Scientist: The target is bacterial ferrous iron transport protein A. Its site combines a helical patch with nearby strands and loops, and our binder is a nanobody.

Target: MKSLKESKCGETVTVQKLLGEGALKRRIMDMGITKGTSVYIRKVAPLGDPVEITVRGYELSIRKGDAENILVG

Starting nanobody: EVQLVESGGGLVQPGGSLRLSCAASGGTFSIIMMGWFRQAPGKEREFVAAILLRYGYTAYADSVKGRFTISADNSKNTAYLQMNSLKPEDTAVYYCAKRSRNGNDDWGQGTLVTVSS

The predicted pose of the binder on its target:
């Protein structure tokens, strides 16, 4: 099981589990990133930060530190 | 029942500016995100901008970055979209959307923006 950080541009992945605690996890969930949700990887910036995604129609930027806490399959 | 009311649309010349407003009313749950989408004739609805109300984080479609600014007044459950340097390709019906803590998305009925000479 990999994280969103290891996902490649053009992939569509499904959220399997959120790691982390407290405000970080709540922020991720508030972005609509929850178990069972499909996430499309639009772009990955040169240093892997940020990861640009589409989730439930919203185009969001996810920092590397948050992306590491989003397990996908 | 929650209602979203968009306002501020209209006809404007290329290079002009408009400010859209979206007010949530009619009984509300905790709103966590508000956004704007648009749909031009014959095209699919596309994302424009979003704001996470609690955190103040914003996101924009590449086509509007640097020209559009989303903001919100959390005390009024209202989001705004400031649109500068408008182009004919920005012509569309603009829809406000909100996401509540229960995960549900709700949509407004739209406001028409026409950018034309």
């Amino acid at each position: 099981m990999k994280s969103l950080k290891e996902s490649k541009c053009g992939e569509t992945v499904t959220v399997q589990k959120l790691l982390g605690e407290g405000a970080l996890k709540r922020r991720i969930m508030d972005m609509g990133i929850t178990k069972g949700t499909s996430v499309y990887i639009r772009k990955v910036a040169p240093l892997g930060d940020p990861v640009e995604i589409t989730v439930r129609g919203y185009e969001l930027s996810i920092r590397k530190g948050d992306a590491e806490n989003i397990l996908v399959g | 029942e929650v209602q979203l009311v968009e306002s501020g649309g209209g006809l404007v010349q290329p290079g002009g500016s408009l400010r859209l407003s979206c007010a949530a009313s009619g009984g509300t749950f905790s709103i966590i995100m508000m956004g704007w989408f648009r749909q031009a004739p014959g095209k699919e609805r596309e994302f424009v901008a979003a704001i996470l109300l609690r955190y103040g984080y914003t996101a924009y479609a590449d086509s509007v970055k640097g020209r559009f600014t989303i903001s919100a007044d959390n005390s009024k459950n209202t989001a705004y979209l400031q649109m500068n340097s408008l182009k004919p390709e920005d012509t569309a019906v603009y829809y406000c959307a909100k996401r509540s803590r229960n995960g549900n998305d709700d949509w407004g009925q739209g406001t028409l923006v026409t950018v034309s000479s």

Colleague: Structures and outcomes here are computed, not measured, and may be mistaken. Numbering is sequential along each chain, with no antibody scheme. Initially, binder M33, F37, F47, A50 and R99 surround target Y58, while binder D62 and D105 form salt bridges with target K43 and R56, respectively. Each trial mutates the incumbent, the best nanobody so far.

Scientist: How does R99Q, in CDR3, stack up against the starting design?

Colleague: Far behind in predicted binding. The arginine packs against target R56 and Y58, despite sharing R56's positive charge. Glutamine yields no reliable pose, suggesting that arginine's packing outweighs the repulsion.

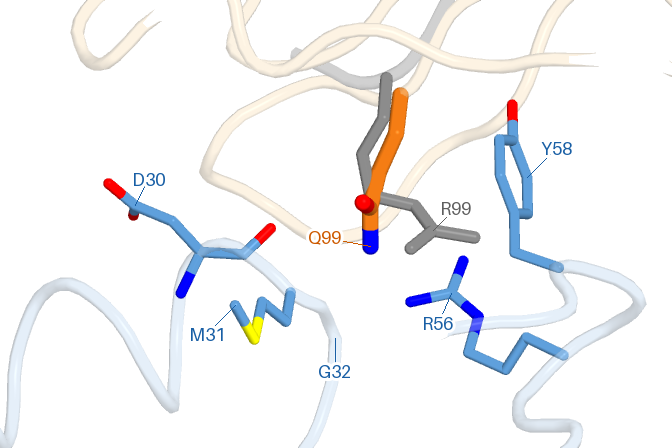
R99Q overlaid on the earlier pose near target R56 and Y58, with the old side chain gray, the new orange and target residues blue. Only one of the repeated predictions is pictured each time, with dashes for its possible hydrogen bonds; a bond that most other predictions lack is treated as absent in the text.

Scientist: Is Y57D/G103V bad news for binding?

Colleague: Yes, predicted binding suffers. In CDR2, aspartate replaces a tyrosine lacking steady contact and pairs with target R27, while binder R99 gains a hydrogen bond to target M31's backbone. But position 103 in CDR3 loses its backbone hydrogen bond to target R56, and binder D105 loses its salt bridge. Those losses may outweigh the gains.

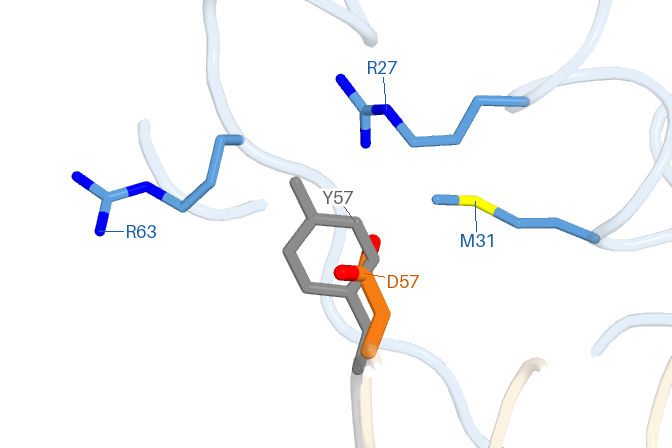
Y57D with target R27, M31 and R63.

Scientist: In the model, does R101L tighten or loosen the complex?

Colleague: It loosens the modelled complex greatly. No dependable pose emerges, yet this CDR3 arginine only grazes target D30, so its contacts don't explain the drop.

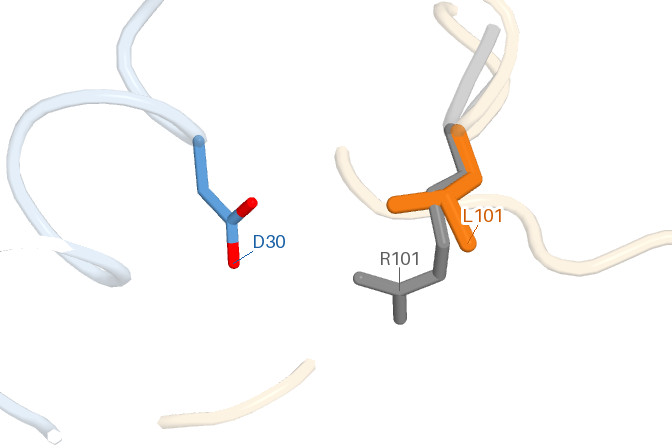
R101L overlaid on the earlier pose, with target D30.

Scientist: Where does L52W/A97L stand against the incumbent?

Colleague: Far behind, by prediction, with no convincing pose. L52 in CDR2 rests against target D30 and M31, and A97 in CDR3 brushes target Y58. Both replacements are bulkier, so either might crowd the interface.

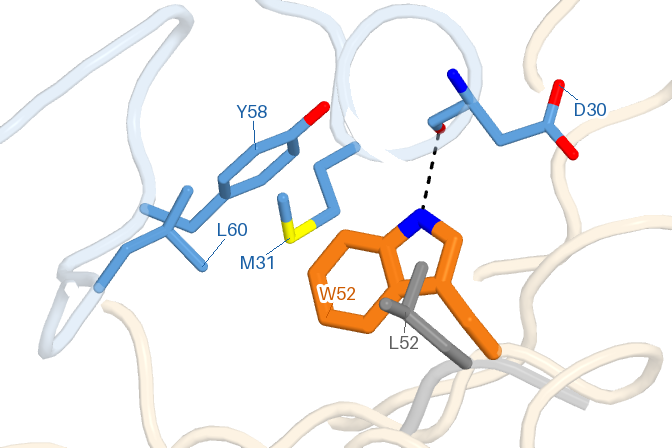
L52W with target D30, M31, Y58 and L60.

Scientist: Does R99I hurt binding?

Colleague: Yes, it is predicted to weaken it. Isoleucine still packs against target Y58, but no longer against R56. Binder A50 also leaves target Y58, and binder F37 leaves target G57. New contacts, including a salt bridge from binder D62 to target R42, apparently don't compensate.

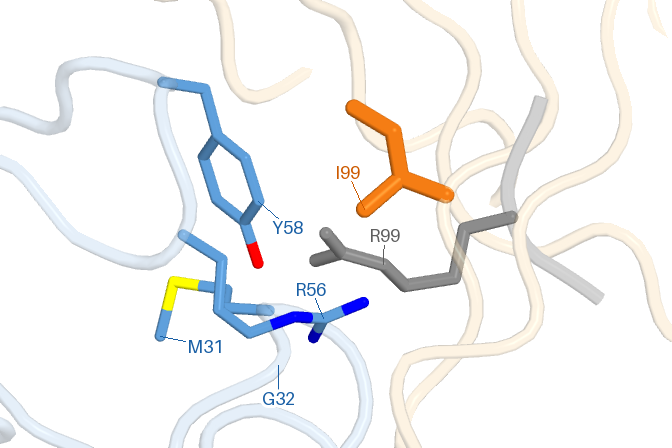
R99I with target M31, G32, R56 and Y58.

Scientist: Is the complex tighter or looser with G103Q?

Colleague: Tighter in the model, making this the incumbent. Glutamine keeps glycine's backbone hydrogen bond to target R56, and its side-chain amide bonds to both R56 and target M29's backbone. Binder R99 also bonds to target M31's backbone, though binder M33 loses its packing there. An amide can both donate and accept hydrogen bonds, which plausibly suits this spot.

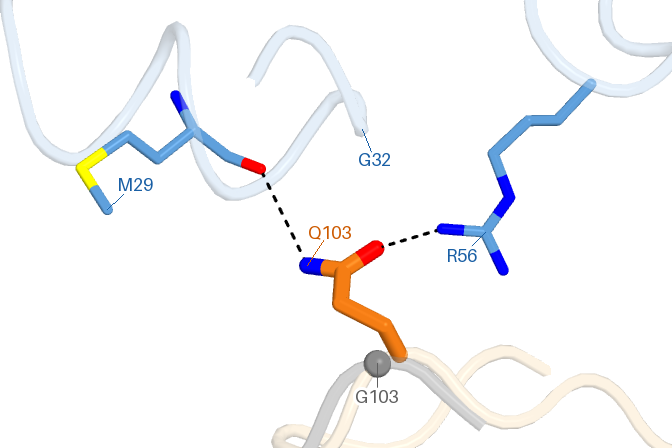
G103Q with target M29, G32 and R56.

Scientist: How does R99K compare with that incumbent?

Colleague: Its predicted binding falls far behind, and its placement is uncertain. Lysine keeps the charge but lacks arginine's flat guanidinium group, which may be needed to combine bonding to target M31 with packing against target R56 and Y58.

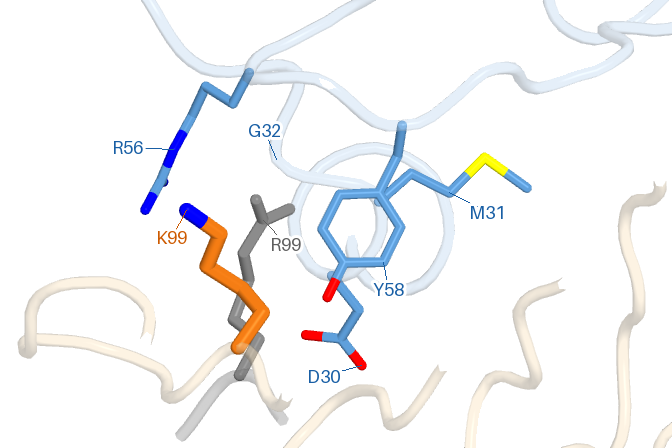
R99K overlaid on the earlier pose, near target M31, R56 and Y58.

Scientist: Is L52N/Q103G bad news?

Colleague: Yes, predicted binding suffers badly, with no reliable pose. Asparagine puts a polar group where leucine meets target D30 and M31, and glycine removes the amide that reaches target M29 and R56. This trial can't separate their effects.

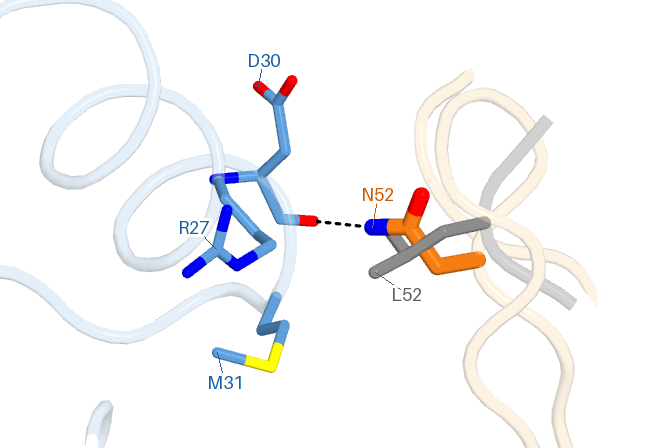
L52N with target R27, D30 and M31.

Scientist: Does M34W, in CDR1, tighten or loosen things?

Colleague: It tightens the modelled complex and joins G103Q in the incumbent. Methionine has no steady target contact, tryptophan only skims target Y58, and binder L52 loses its packing against target M31. The contacts don't explain the gain; an effect on the nanobody's own structure is possible.

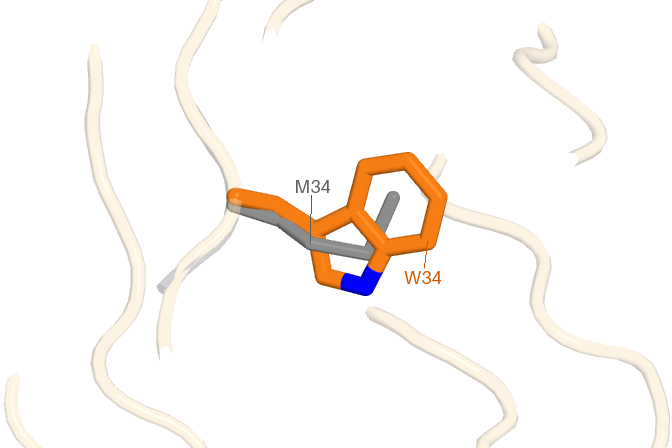
M34W, with no target residue close enough to draw.

Scientist: How does Q103G alone stack up now?

Colleague: Roughly level in predicted binding, so Q103 stays. The side-chain hydrogen bonds go, but the backbone bond to target R56 remains, and binder L52 regains target M31. The amide seems dispensable in this background, which casts suspicion on L52N in the earlier pair.

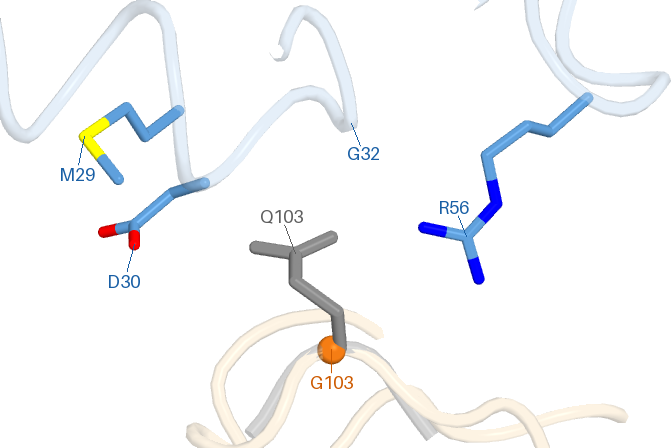
Q103G with target M29, D30, G32 and R56.

Scientist: Does I32T/L53T spell trouble for binding?

Colleague: No, predicted binding rises, and both mutations enter the incumbent. In CDR1, threonine 32 packs against target D30 as isoleucine does; position 53 in CDR2 has no steady contact either way. Binder M33 and L52 regain target M31, and binder Q103 meets target T34, although binder Y55 loses hydrogen bonds to target R27 and D30. The smaller residues may let their neighbours settle, but neither earns individual credit.

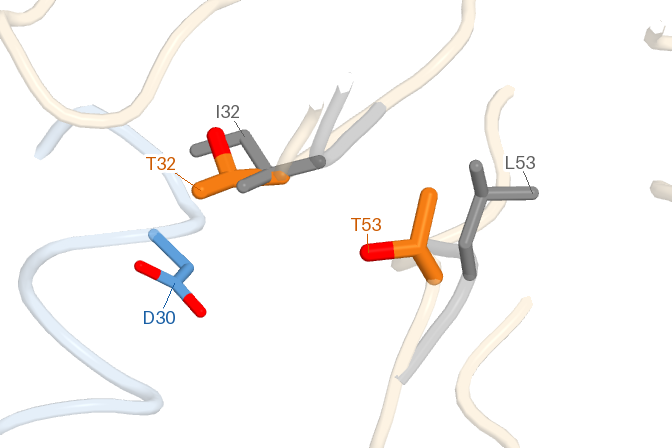
I32T/L53T with target D30.

Scientist: Does the model make R54D/Q103Y tighter or looser?

Colleague: Much looser, as modelled. In CDR2, an arginine grazing target R26 becomes an aspartate near the similarly charged target D30. Tyrosine 103 packs against target M29 and T34 and keeps the backbone bond to R56, but loses glutamine's side-chain hydrogen bonds. Repulsion, lost bonds or both could be responsible.

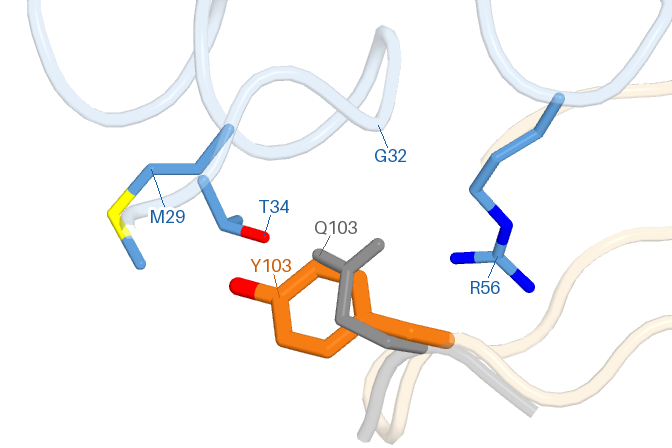
Q103Y with target M29, G32, T34 and R56.

Scientist: Where does R101P land against the incumbent?

Colleague: About level by prediction, and it isn't adopted. Arginine sits near the like charge of target R26, whereas proline makes no lasting contact. Arginine thus looks unnecessary here; leucine's earlier drop may reflect that particular side chain or the earlier background.

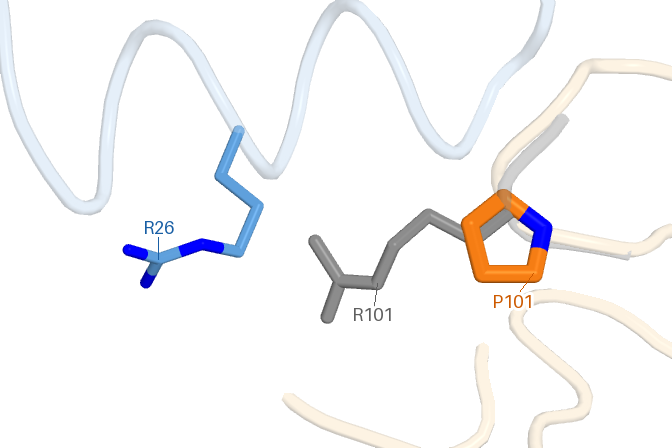
R101P with target R26.

Scientist: Is G35Y bad for binding?

Colleague: Yes, predicted binding drops sharply, leaving no dependable pose. This CDR1 glycine lies just within reach of target Y58, probably with no room for an added aromatic ring.

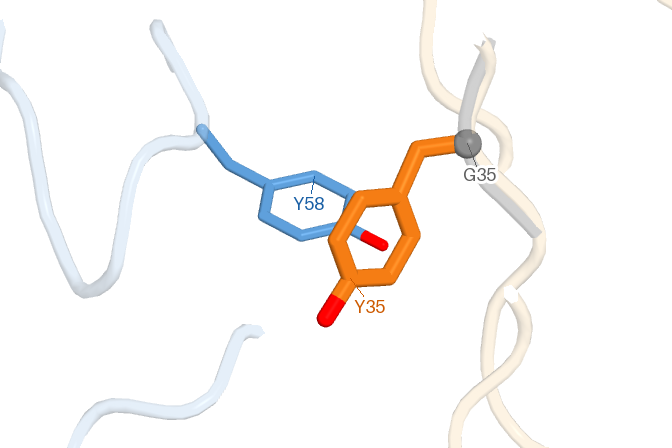
G35Y overlaid on the earlier pose, with target Y58.

Scientist: Does G35I/Y57V tighten or loosen the complex?

Colleague: It greatly loosens the computed complex, and no clear pose emerges. In this incumbent, binder Y57 packs against target M31 and L60 and hydrogen-bonds to target S61's backbone. Valine lacks that reach and the hydroxyl, while isoleucine 35 may crowd target Y58. Either could matter.

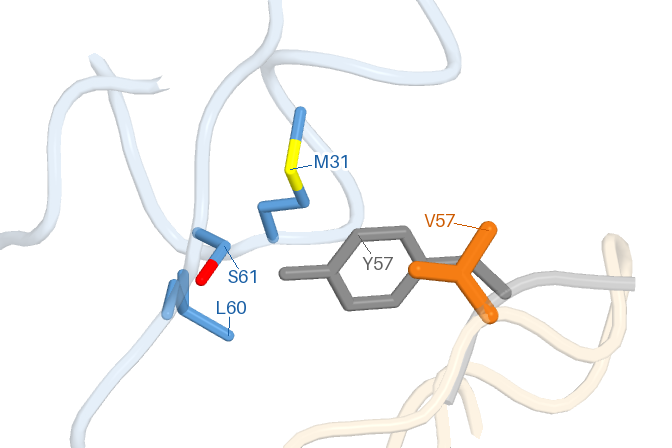
Y57V with target M31, L60 and S61.

Scientist: How does Y57L/R99I measure up?

Colleague: Far behind on predicted binding. Leucine 57 merely brushes target M31, giving up L60 and S61. Isoleucine 99 retains target Y58 but loses M31, G32 and R56. As with R99I alone, binder F37 and A50 shed contacts, suggesting a disturbance beyond the mutated positions.

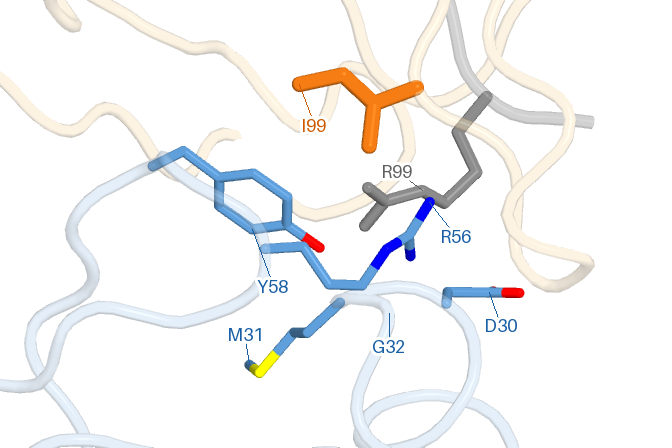
R99I with target D30, M31, G32, R56 and Y58.

Scientist: Does R54W cost any binding?

Colleague: Yes, binding is expected to weaken. Tryptophan loses arginine's faint contact with target R26, while binder R101 gains a salt bridge to target D30. These changes offer no clear explanation.

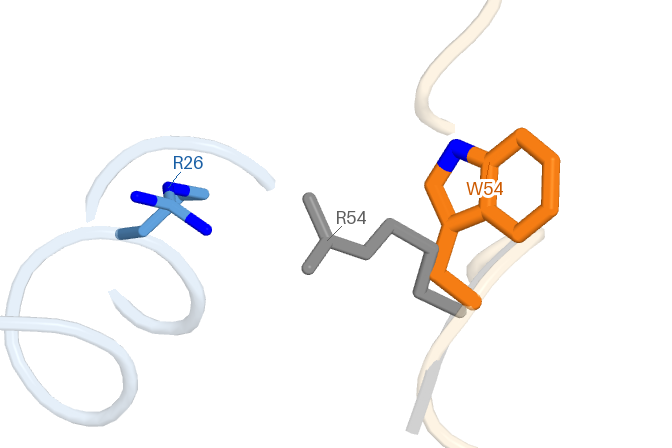
R54W with target R26.

Scientist: Tighter or looser with Y57S/D105S?

Colleague: Far looser in the model, without a trustworthy pose. Serine 57 lacks the ring that covers target M31 and L60, and serine 105 in CDR3 lacks the charge that pairs with target R56. Both losses may contribute.

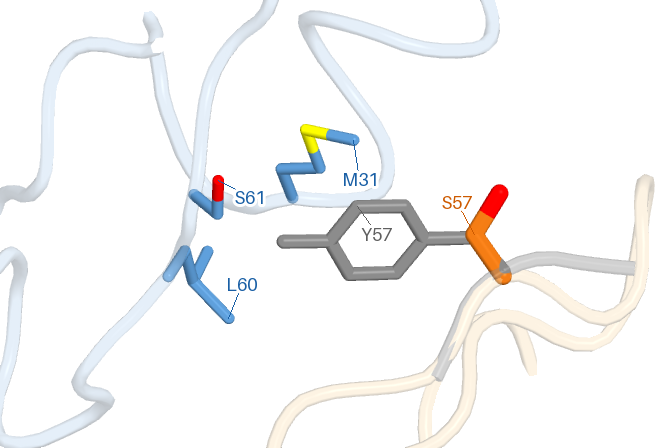
Y57S overlaid on the earlier pose, with target M31, L60 and S61.

Scientist: How does Y57T/A97L fare against the incumbent?

Colleague: It is predicted to trail far behind, with its placement unresolved. Threonine probably can't span target M31, L60 and S61 as tyrosine does, and leucine adds bulk beside target Y58. Neither mutation is tested alone.

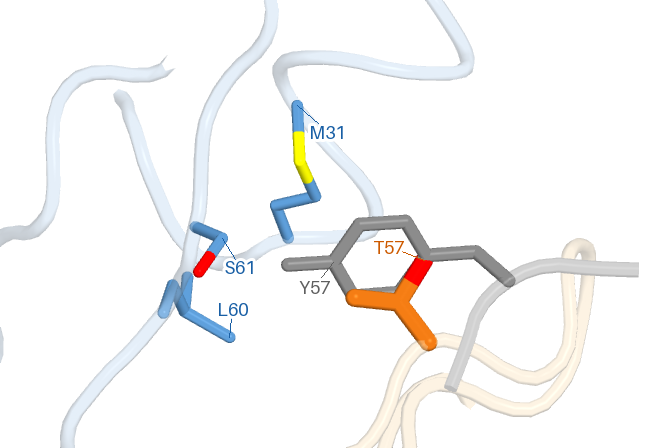
Y57T with target M31, L60 and S61.

Scientist: Which design comes out best overall?

Colleague: The one carrying I32T/M34W/L53T/G103Q, with a confidently modelled interface and far better predicted binding than the start.

Its sequence: EVQLVESGGGLVQPGGSLRLSCAASGGTFSITMWGWFRQAPGKEREFVAAILTRYGYTAYADSVKGRFTISADNSKNTAYLQMNSLKPEDTAVYYCAKRSRNQNDDWGQGTLVTVSS

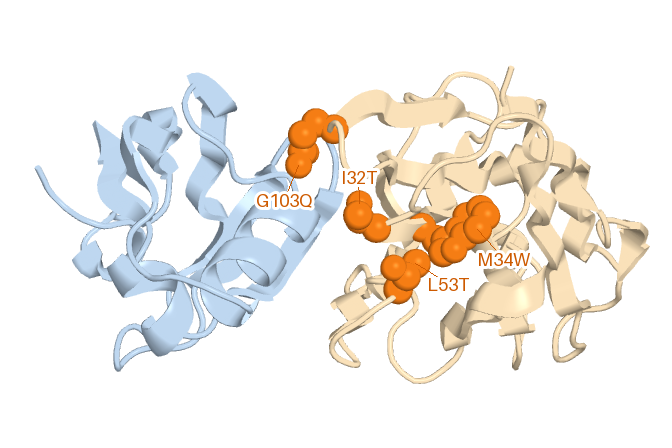
The final complex, with the target pale blue, the binder pale orange and side chains that differ from the start as orange spheres.

Scientist: So what does this target want from a binder?

Colleague: The predictions favor a snug, largely hydrophobic enclosure for target Y58, built from binder M33, F37, F47 and A50, with small residues nearby at 35 and 97. Arginine at binder 99 is the clearest preference, since glutamine, isoleucine and even lysine fall short. Binder L52 and Y57 cover target M31, and acidic binder D62 and D105 meet target K43 and R56, though no single mutation isolates those roles.

They also favor tryptophan at binder 34 and threonines together at 32 and 53. Glutamine at 103 supplies hydrogen bonds to target M29 and R56, although glycine does about as well once binder W34 is present. The changes they discourage are replacing binder R99 or R54, adding bulk at 35 and, in the starting background, putting leucine at 101. On the weaker evidence of paired mutations, they also argue against enlarging binder A97 or giving up L52, Y57 or D105.